# Reading a minibinder's interface with a Frankiaceae cupin

The binder covers a patch of strands and loops on a cupin from Frankiaceae, along with a neighboring helix and the tail of the chain. This surface mixes hydrophobic side chains with charges of both signs. The binder, an 85-residue miniprotein, meets it mainly with its own strands and second helix.

Target sequence: MRPFHTTSGTAGGGPRTAPAGRPAPVPLATAATTGGSYGLLRVRLLPADEAPYLIHHGEDRSFVVLDGRMRVEAASRHFTAATGDLVFVPRDRPHRCLALDGPADVLMLFTPGGAEGLYLALWPPGHDADLIAPLSAEYNVDVLVQSGEAPDEPGSG

Starting binder sequence: MEFVEEREIEGFKIRLTREKVKIDGKELYLYDVWIKMPESDEWLKRLPQPIVDKELDLDEILKNNPSISRIIDLLIKFYKEDQEQ

Co-folded model of the target and the binder:
């Protein structure tokens, strides 16, 4: 494997399924380019994004905030990462990441690489629940989506 | 979509719902498993939804879908660990 350089400003054509005008993740490095060691995406999070809870079973995730603020929710804990901060989420830990107050530019690191492919195929991940299901199985990532209502018992409502 | 069953496990509410659907002329049941963490107002729904050709209860759904059980177990585990810190 040889040293390589990837520019952050070059769009690779975008995710295969994304809302019109939504900036695509930039694959700075992938399992294919690193020999499986890691994947690295540059992404933009928006406050209006639906942010599902995710459980990555095959890799740890790290996030570095390049600009803005990112809220991380991990079960009963939450914290806010500002520009320059790192967030580490070990595998098997349920979490979700939200832009706070405005857009956030973030590096997403996957160790080992591979699961970055989910986000290259569908961005943002809560965008299309019908597409999430097959991708969840392919990448071994469990997904919980927020829904406005869970039907109540008959007569409650 | 209709309510089937709700159970509480370690302060988590687990709710099963179903909807009859017709796929390729066949009547099937589309189930949803909803999870509400303690002290949260938010319901979370696991994807994908189980699709079956008969009525099942929550125990049968969880047995047939071990990934759902794994998610519930992980949520409970880490919720408790976070509270202990």
């Amino acid at each position: 494997m040889r040293p390589f350089h990837t520019t952050s400003g070059t769009a690779g054509g975008g995710p295969r399924t994304a809302p019109a005008g939504r900036p695509a993740p930039v694959p700075l490095a992938t399992a294919a380019t690193t020999g499986g060691s890691y994947g690295l995406l540059r992404v933009r999070l928006l406050p209006a994004d639906e942010a599902p809870y995710l459980i990555h079973h095959g890799e740890d995730r790290s996030f570095v905030v390049l600009d803005g603020r990112m809220r991380v929710e991990a079960a009963s804990r939450h914290f806010t990462a500002a520009t320059g901060d790192l967030v580490f989420v070990p595998r098997d830990r349920p979490h979700r990441c939200l832009a706070l107050d405005g857009p956030a530019d973030v590096l997403m690191l996957f160790t080992p690489g591979g699961a970055e492919g989910l986000y290259l195929a569908l961005w943002p991940p809560g965008h299309d629940a019908d597409l999430i299901a097959p991708l969840s199985a392919e990448y071994n990532v469990d997904v919980l989506v927020q829904s406005g209502e869970a039907p109540d018992e008959p007569g409650s409502g | 979509m209709e309510f089937v069953e709700e159970r509480e496990i370690e302060g988590f509410k687990i709710r099963l719902t179903r909807e009859k659907v017709k796929i390729d002329g066949k009547e099937l049941y589309l189930y949803d498993v909803w999870i509400k963490m303690p002290e949260s107002d938010e319901w979370l729904k696991r994807l994908p939804q189980p699709i079956v050709d008969k009525e099942l209860d929550l125990d049968e759904i969880l047995k047939n879908n071990p990934s759902i059980s794994r998610i519930i177990d992980l949520l409970i585990k880490f919720y408790k660990e976070d509270q202990e810190q």

All structures and outcomes here are computed predictions, not measurements. Each mutant changes a binder residue in the running best, initially the starting design, and is compared with it.

## 1. Ile71Lys

Problem: What does Ile71Lys, in the second helix, do to binding?

Solution: It is predicted to impair binding severely. Ile71 packs against the target's Ile55, Asp142 and Leu144, whereas the mutant cannot be placed on the target with confidence. A long, positive side chain may fit poorly here, though no reliable structure shows why.

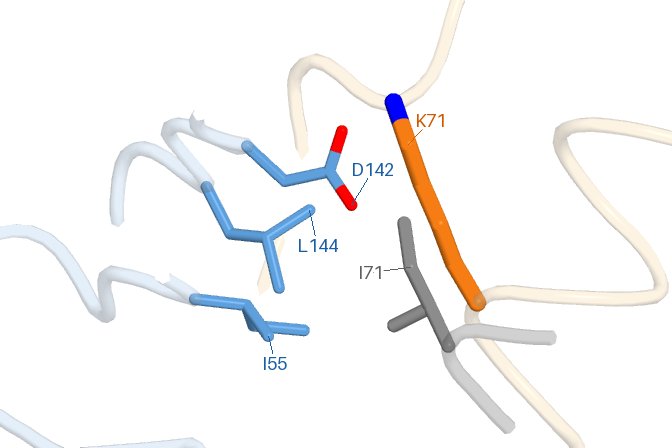
Ile71Lys with target Ile55, Asp142 and Leu144; in the close-ups, the old side chain is gray, the new one orange and target residues blue. The close-ups each come from a single predicted structure, whose polar contacts are dashed; the text goes by what most predictions agree on, which may be fewer bonds.

## 2. Gln83Met

Problem: How does Gln83Met, late in the same helix, fare?

Solution: Predicted binding is essentially unchanged. Both side chains only graze target Ser76, so methionine probably finds little surface to bury.

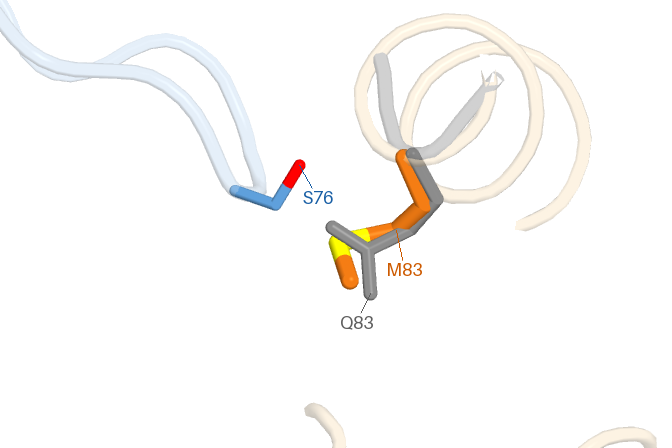
Gln83Met beside target Ser76.

## 3. Leu74Pro

Problem: What follows from Leu74Pro, within that helix?

Solution: The change is predicted to impair binding. Leucine rests on target Ile55 and Asp92, while proline rests on Pro94 instead. Proline also lacks the backbone NH that a helix uses for hydrogen bonding, so strain may add to the lost packing.

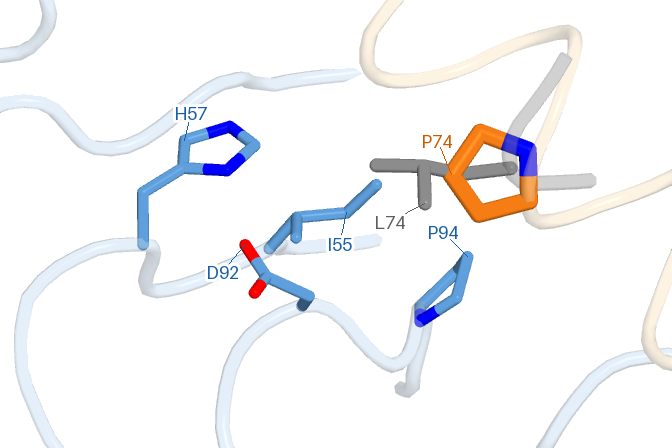
Leu74Pro with target Ile55, His57, Asp92 and Pro94.

## 4. Leu47Tyr

Problem: What is the effect of Leu47Tyr, in the fourth strand?

Solution: It is predicted to improve binding. Tyrosine keeps leucine's packing on target Ile132 and Val145 and its backbone hydrogen bond to Val143, while trading Ala129 for Ala133. Binder Pro48 also gains contact with target Ser136 and Ala137, so the larger ring may seat this region better against the target's helix. The mutant becomes the running best.

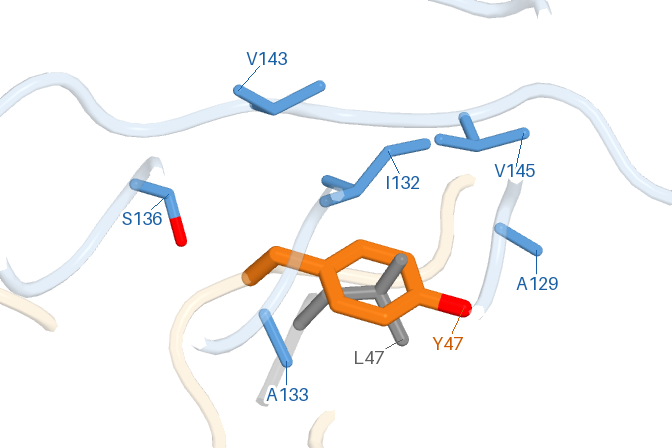
Leu47Tyr among target Ala129, Ile132, Ala133, Val143 and Val145.

## 5. Leu75Phe

Problem: With Tyr47 in place, what does Leu75Phe do in the second helix?

Solution: Binding is predicted to improve. Phenylalanine retains leucine's contacts with target Pro94 and Leu144 and also reaches Tyr53, plausibly filling this hydrophobic patch more completely. Although Tyr47 loses its backbone hydrogen bond in this model, Phe75 joins it in the running best.

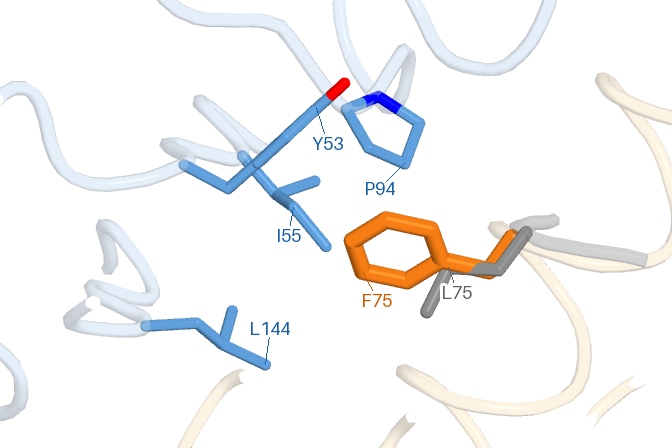
Leu75Phe with target Tyr53, Ile55, Pro94 and Leu144.

## 6. Glu2Arg

Problem: Does Glu2Arg, a charge reversal in the first strand, matter?

Solution: It leaves predicted binding about level. Glutamate just brushes target Pro151, and arginine just brushes Asp152. Binder Arg15 loses its salt bridge to that aspartate, without evident net cost.

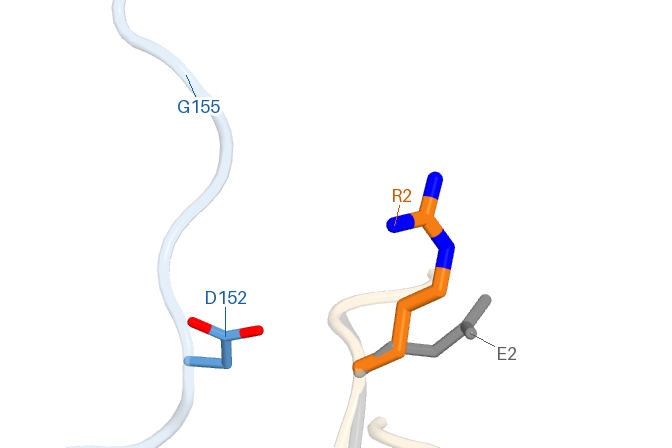
Glu2Arg near target Asp152 and Gly155.

## 7. Arg70Lys

Problem: How does Arg70Lys, in the second helix, compare?

Solution: It is predicted to impair binding. Arginine packs on target His57 and hydrogen-bonds to it; lysine abandons both for a salt bridge with Asp92. Arginine's flat guanidinium group seems to offer the histidine something that charge alone cannot replace.

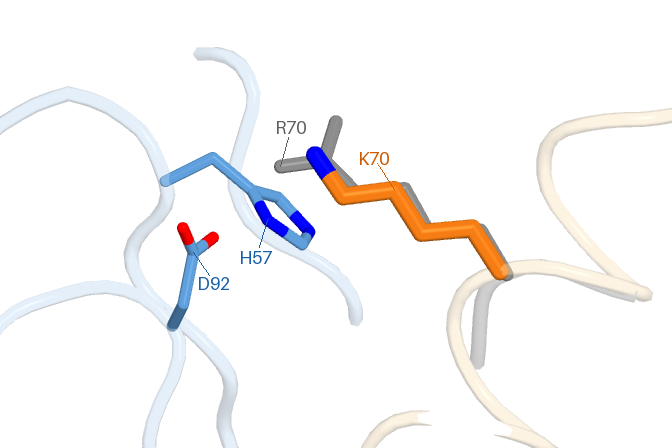
Arg70Lys with target His57 and Asp92.

## 8. Arg46Tyr

Problem: What comes of Arg46Tyr, in the fourth strand?

Solution: The mutant is predicted to bind less well. Arginine lies against target Leu144, whereas tyrosine only skims Asp142, Val143 and Leu144. The rigid ring apparently cannot follow the same path, and it removes a positive charge near the aspartate.

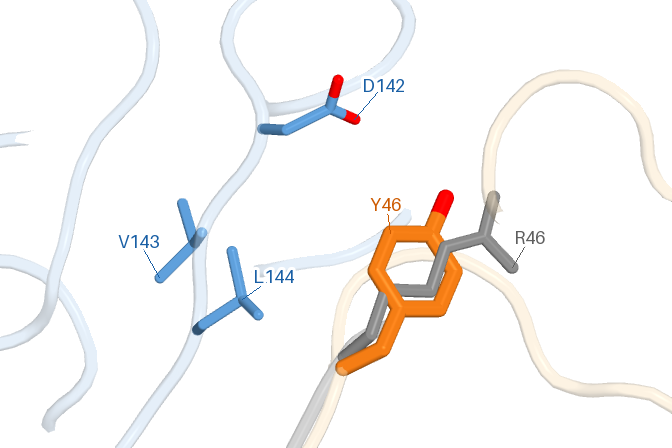
Arg46Tyr beside target Asp142, Val143 and Leu144.

## 9. Trp34Tyr

Problem: What happens with Trp34Tyr, in the third strand?

Solution: Predicted binding holds steady. Either ring packs on target Ser147, Ala150 and Pro151, suggesting that the smaller aromatic covers this stretch adequately. The running best keeps tryptophan.

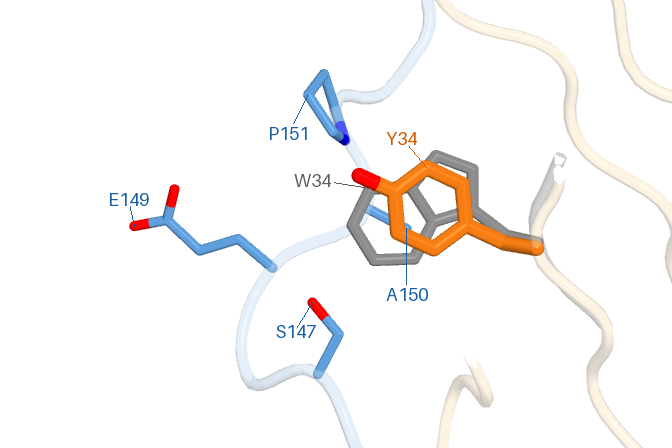
Trp34Tyr with target Ser147, Glu149, Ala150 and Pro151.

## 10. Leu44Arg

Problem: How is Leu44Arg, in the fourth strand, received?

Solution: This change is predicted to impair binding. Arginine keeps leucine's contacts with target Tyr53, Leu144 and Gln146 and adds Val145, but brings its charge close to target Arg96. Binder Glu42 also loses its salt bridge to Arg96, so repulsion may outweigh the extra packing.

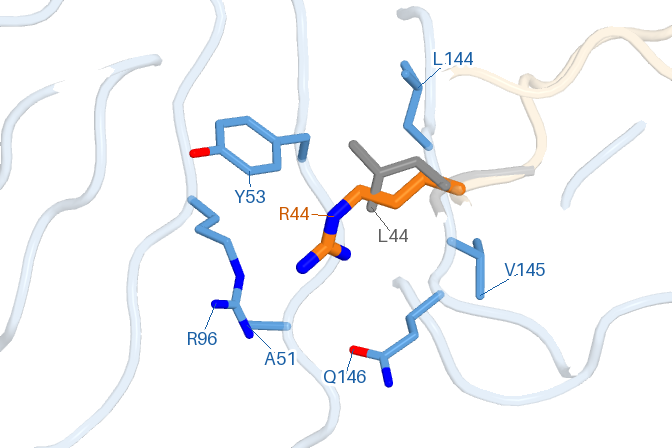
Leu44Arg with target Tyr53, Arg96, Leu144, Val145 and Gln146.

## 11. Phe78Tyr

Problem: What does Phe78Tyr, in the second helix, bring about?

Solution: No real difference in binding is predicted. Both rings lie on target Arg93 and Pro94, and the added hydroxyl shows no new bond to the target.

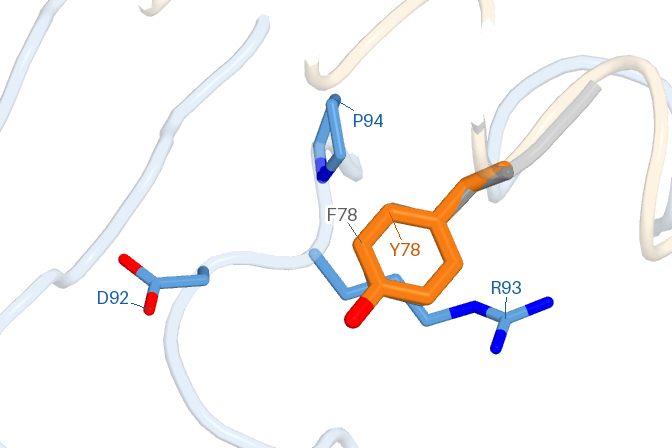
Phe78Tyr with target Asp92, Arg93 and Pro94.

## 12. Glu42Gln

Problem: Where does Glu42Gln, in the loop before the fourth strand, leave binding?

Solution: Predicted binding stays much the same. Glutamate's salt bridge with target Arg96 and its packing on Gln146 give way to a hydrogen bond to the Gly148 backbone. Either the new bond compensates or the bridge contributes little.

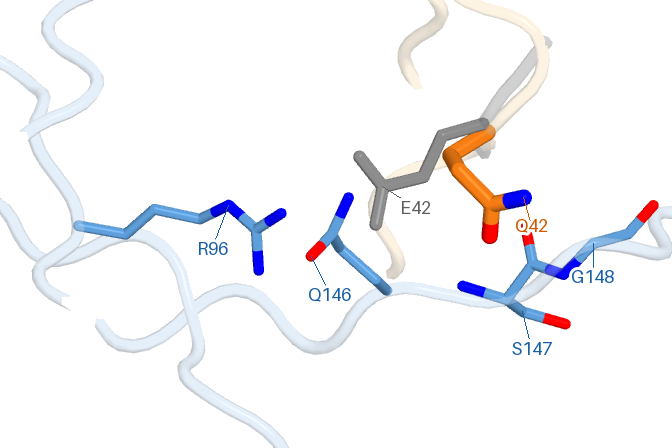
Glu42Gln with target Arg96, Gln146 and Gly148.

## 13. Phe78Arg

Problem: Back in the second helix, what does Phe78Arg do?

Solution: It is predicted to impair binding sharply. Arginine still packs on target Arg93 and Pro94 and adds a hydrogen bond to the Asp92 backbone, but its charge now sits beside Arg93. Since tyrosine is tolerated, the site probably prefers an uncharged ring.

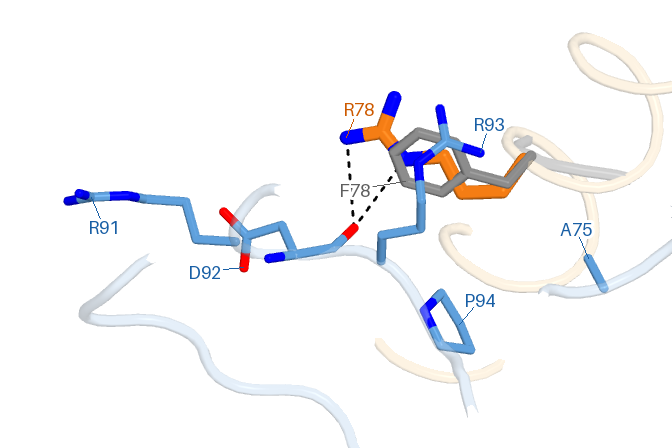
Phe78Arg with target Asp92, Arg93 and Pro94.

## 14. Phe75Tyr

Problem: What about Phe75Tyr, one helical turn earlier?

Solution: A large loss of binding is predicted. Tyrosine keeps target Pro94 and Leu144 but loses Tyr53, and binder Leu74 slips off target Ile55. Leucine also misses Tyr53, so the size of the loss suggests a further cost, perhaps a polar hydroxyl crowded into a hydrophobic site.

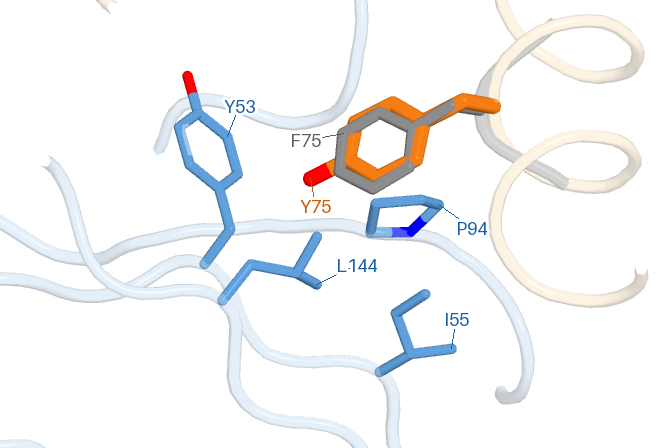
Phe75Tyr among target Tyr53, Ile55, Pro94 and Leu144.

## 15. Arg46Lys

Problem: How does Arg46Lys, in the fourth strand, turn out?

Solution: The model expects it to impair binding. Both residues pack on target Leu144, so the contacts do not explain the difference. With tyrosine also worse, arginine's reach may matter: in several other models it forms a salt bridge with target Asp142.

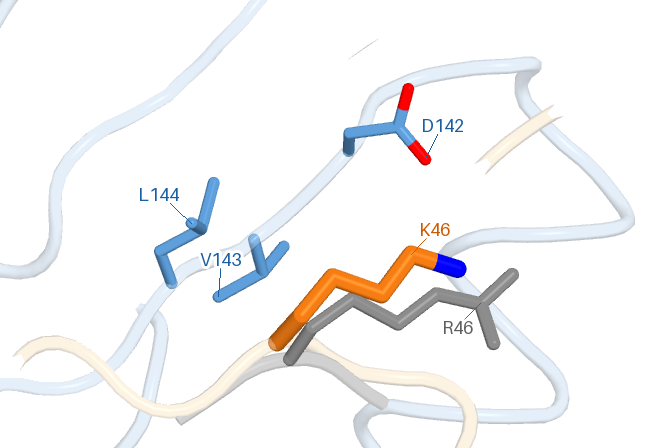
Arg46Lys beside target Asp142, Val143 and Leu144.

## 16. Ile71Asp

Problem: What results from Ile71Asp, in the second helix?

Solution: It is predicted to improve binding. Aspartate keeps isoleucine's packing on target Ile55 and Asp142, loses Leu144 and gains a hydrogen bond to His57. Its charge lies near Asp142, but binder Arg46 now bridges to that residue, and Tyr47 recovers its backbone bond to target Val143. These gains may outweigh the repulsion, and a short hydrogen-bond acceptor may fit where lysine does not. Asp71 is carried into the running best.

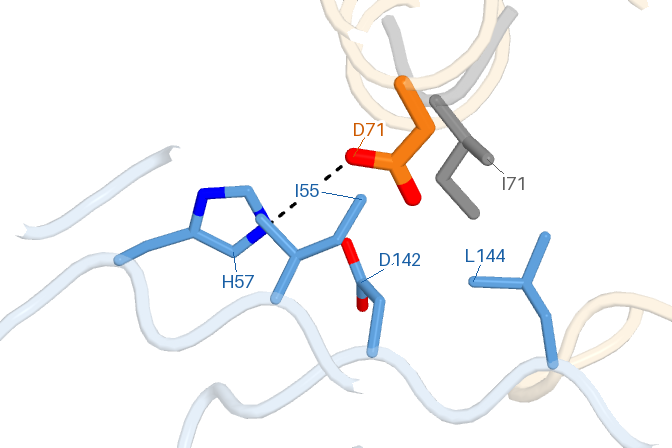
Ile71Asp with target Ile55, His57, Asp142 and Leu144.

## 17. Leu44Ile

Problem: What is the consequence of Leu44Ile, in the fourth strand?

Solution: It is predicted to impair binding greatly. Isoleucine keeps target Tyr53, Leu144 and Gln146 and adds Val145, so the contacts give no clear reason. As arginine also does worse, leucine's particular shape may be what suits this site.

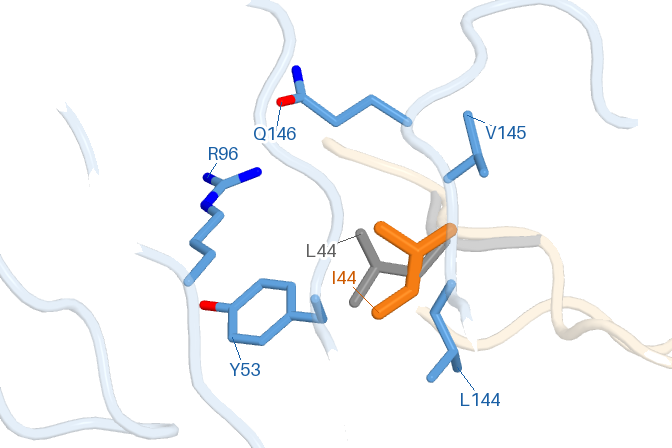
Leu44Ile with target Tyr53, Arg96, Leu144, Val145 and Gln146.

## What this target wants from a binder

The best design overall carries Leu47Tyr/Leu75Phe/Ile71Asp. It has a confidently modelled interface and is predicted to bind far better than the start.

Its sequence: MEFVEEREIEGFKIRLTREKVKIDGKELYLYDVWIKMPESDEWLKRYPQPIVDKELDLDEILKNNPSISRDIDLFIKFYKEDQEQ

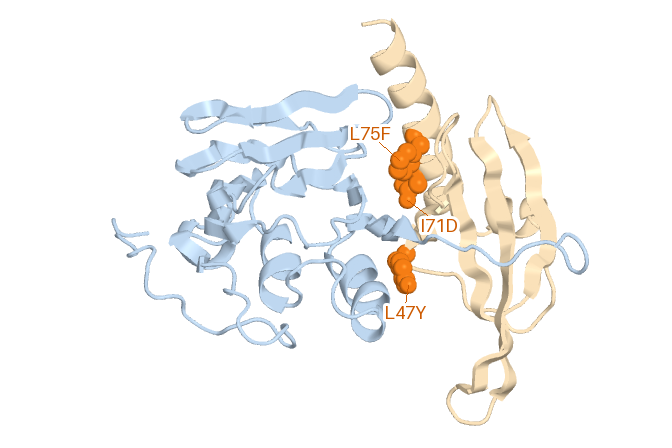
The whole final complex, with the target pale blue, the binder pale orange and side chains that differ from the start as orange spheres.

The predictions favor a binder that pairs its fourth strand with the target's backbone from Val143 to Ser147. On that strand, they favor leucine at 44 against target Tyr53 and Leu144, arginine at 46 near Asp142, and tyrosine at 47 against the target's helix.

On the binder's second helix, they favor Arg70 and Asp71 as partners for target His57, leucine at 74, phenylalanine at 75 in the hydrophobic patch, and an uncharged aromatic at 78 over target Arg93 and Pro94. Binder positions 2, 34, 42 and 83 tolerate the replacements tried.

The predictions argue against positive charge at 44, 71 or 78, proline at 74 and tyrosine at 46. They also warn against some seemingly conservative swaps: isoleucine at 44, lysine at 46 or 70, and tyrosine at 75.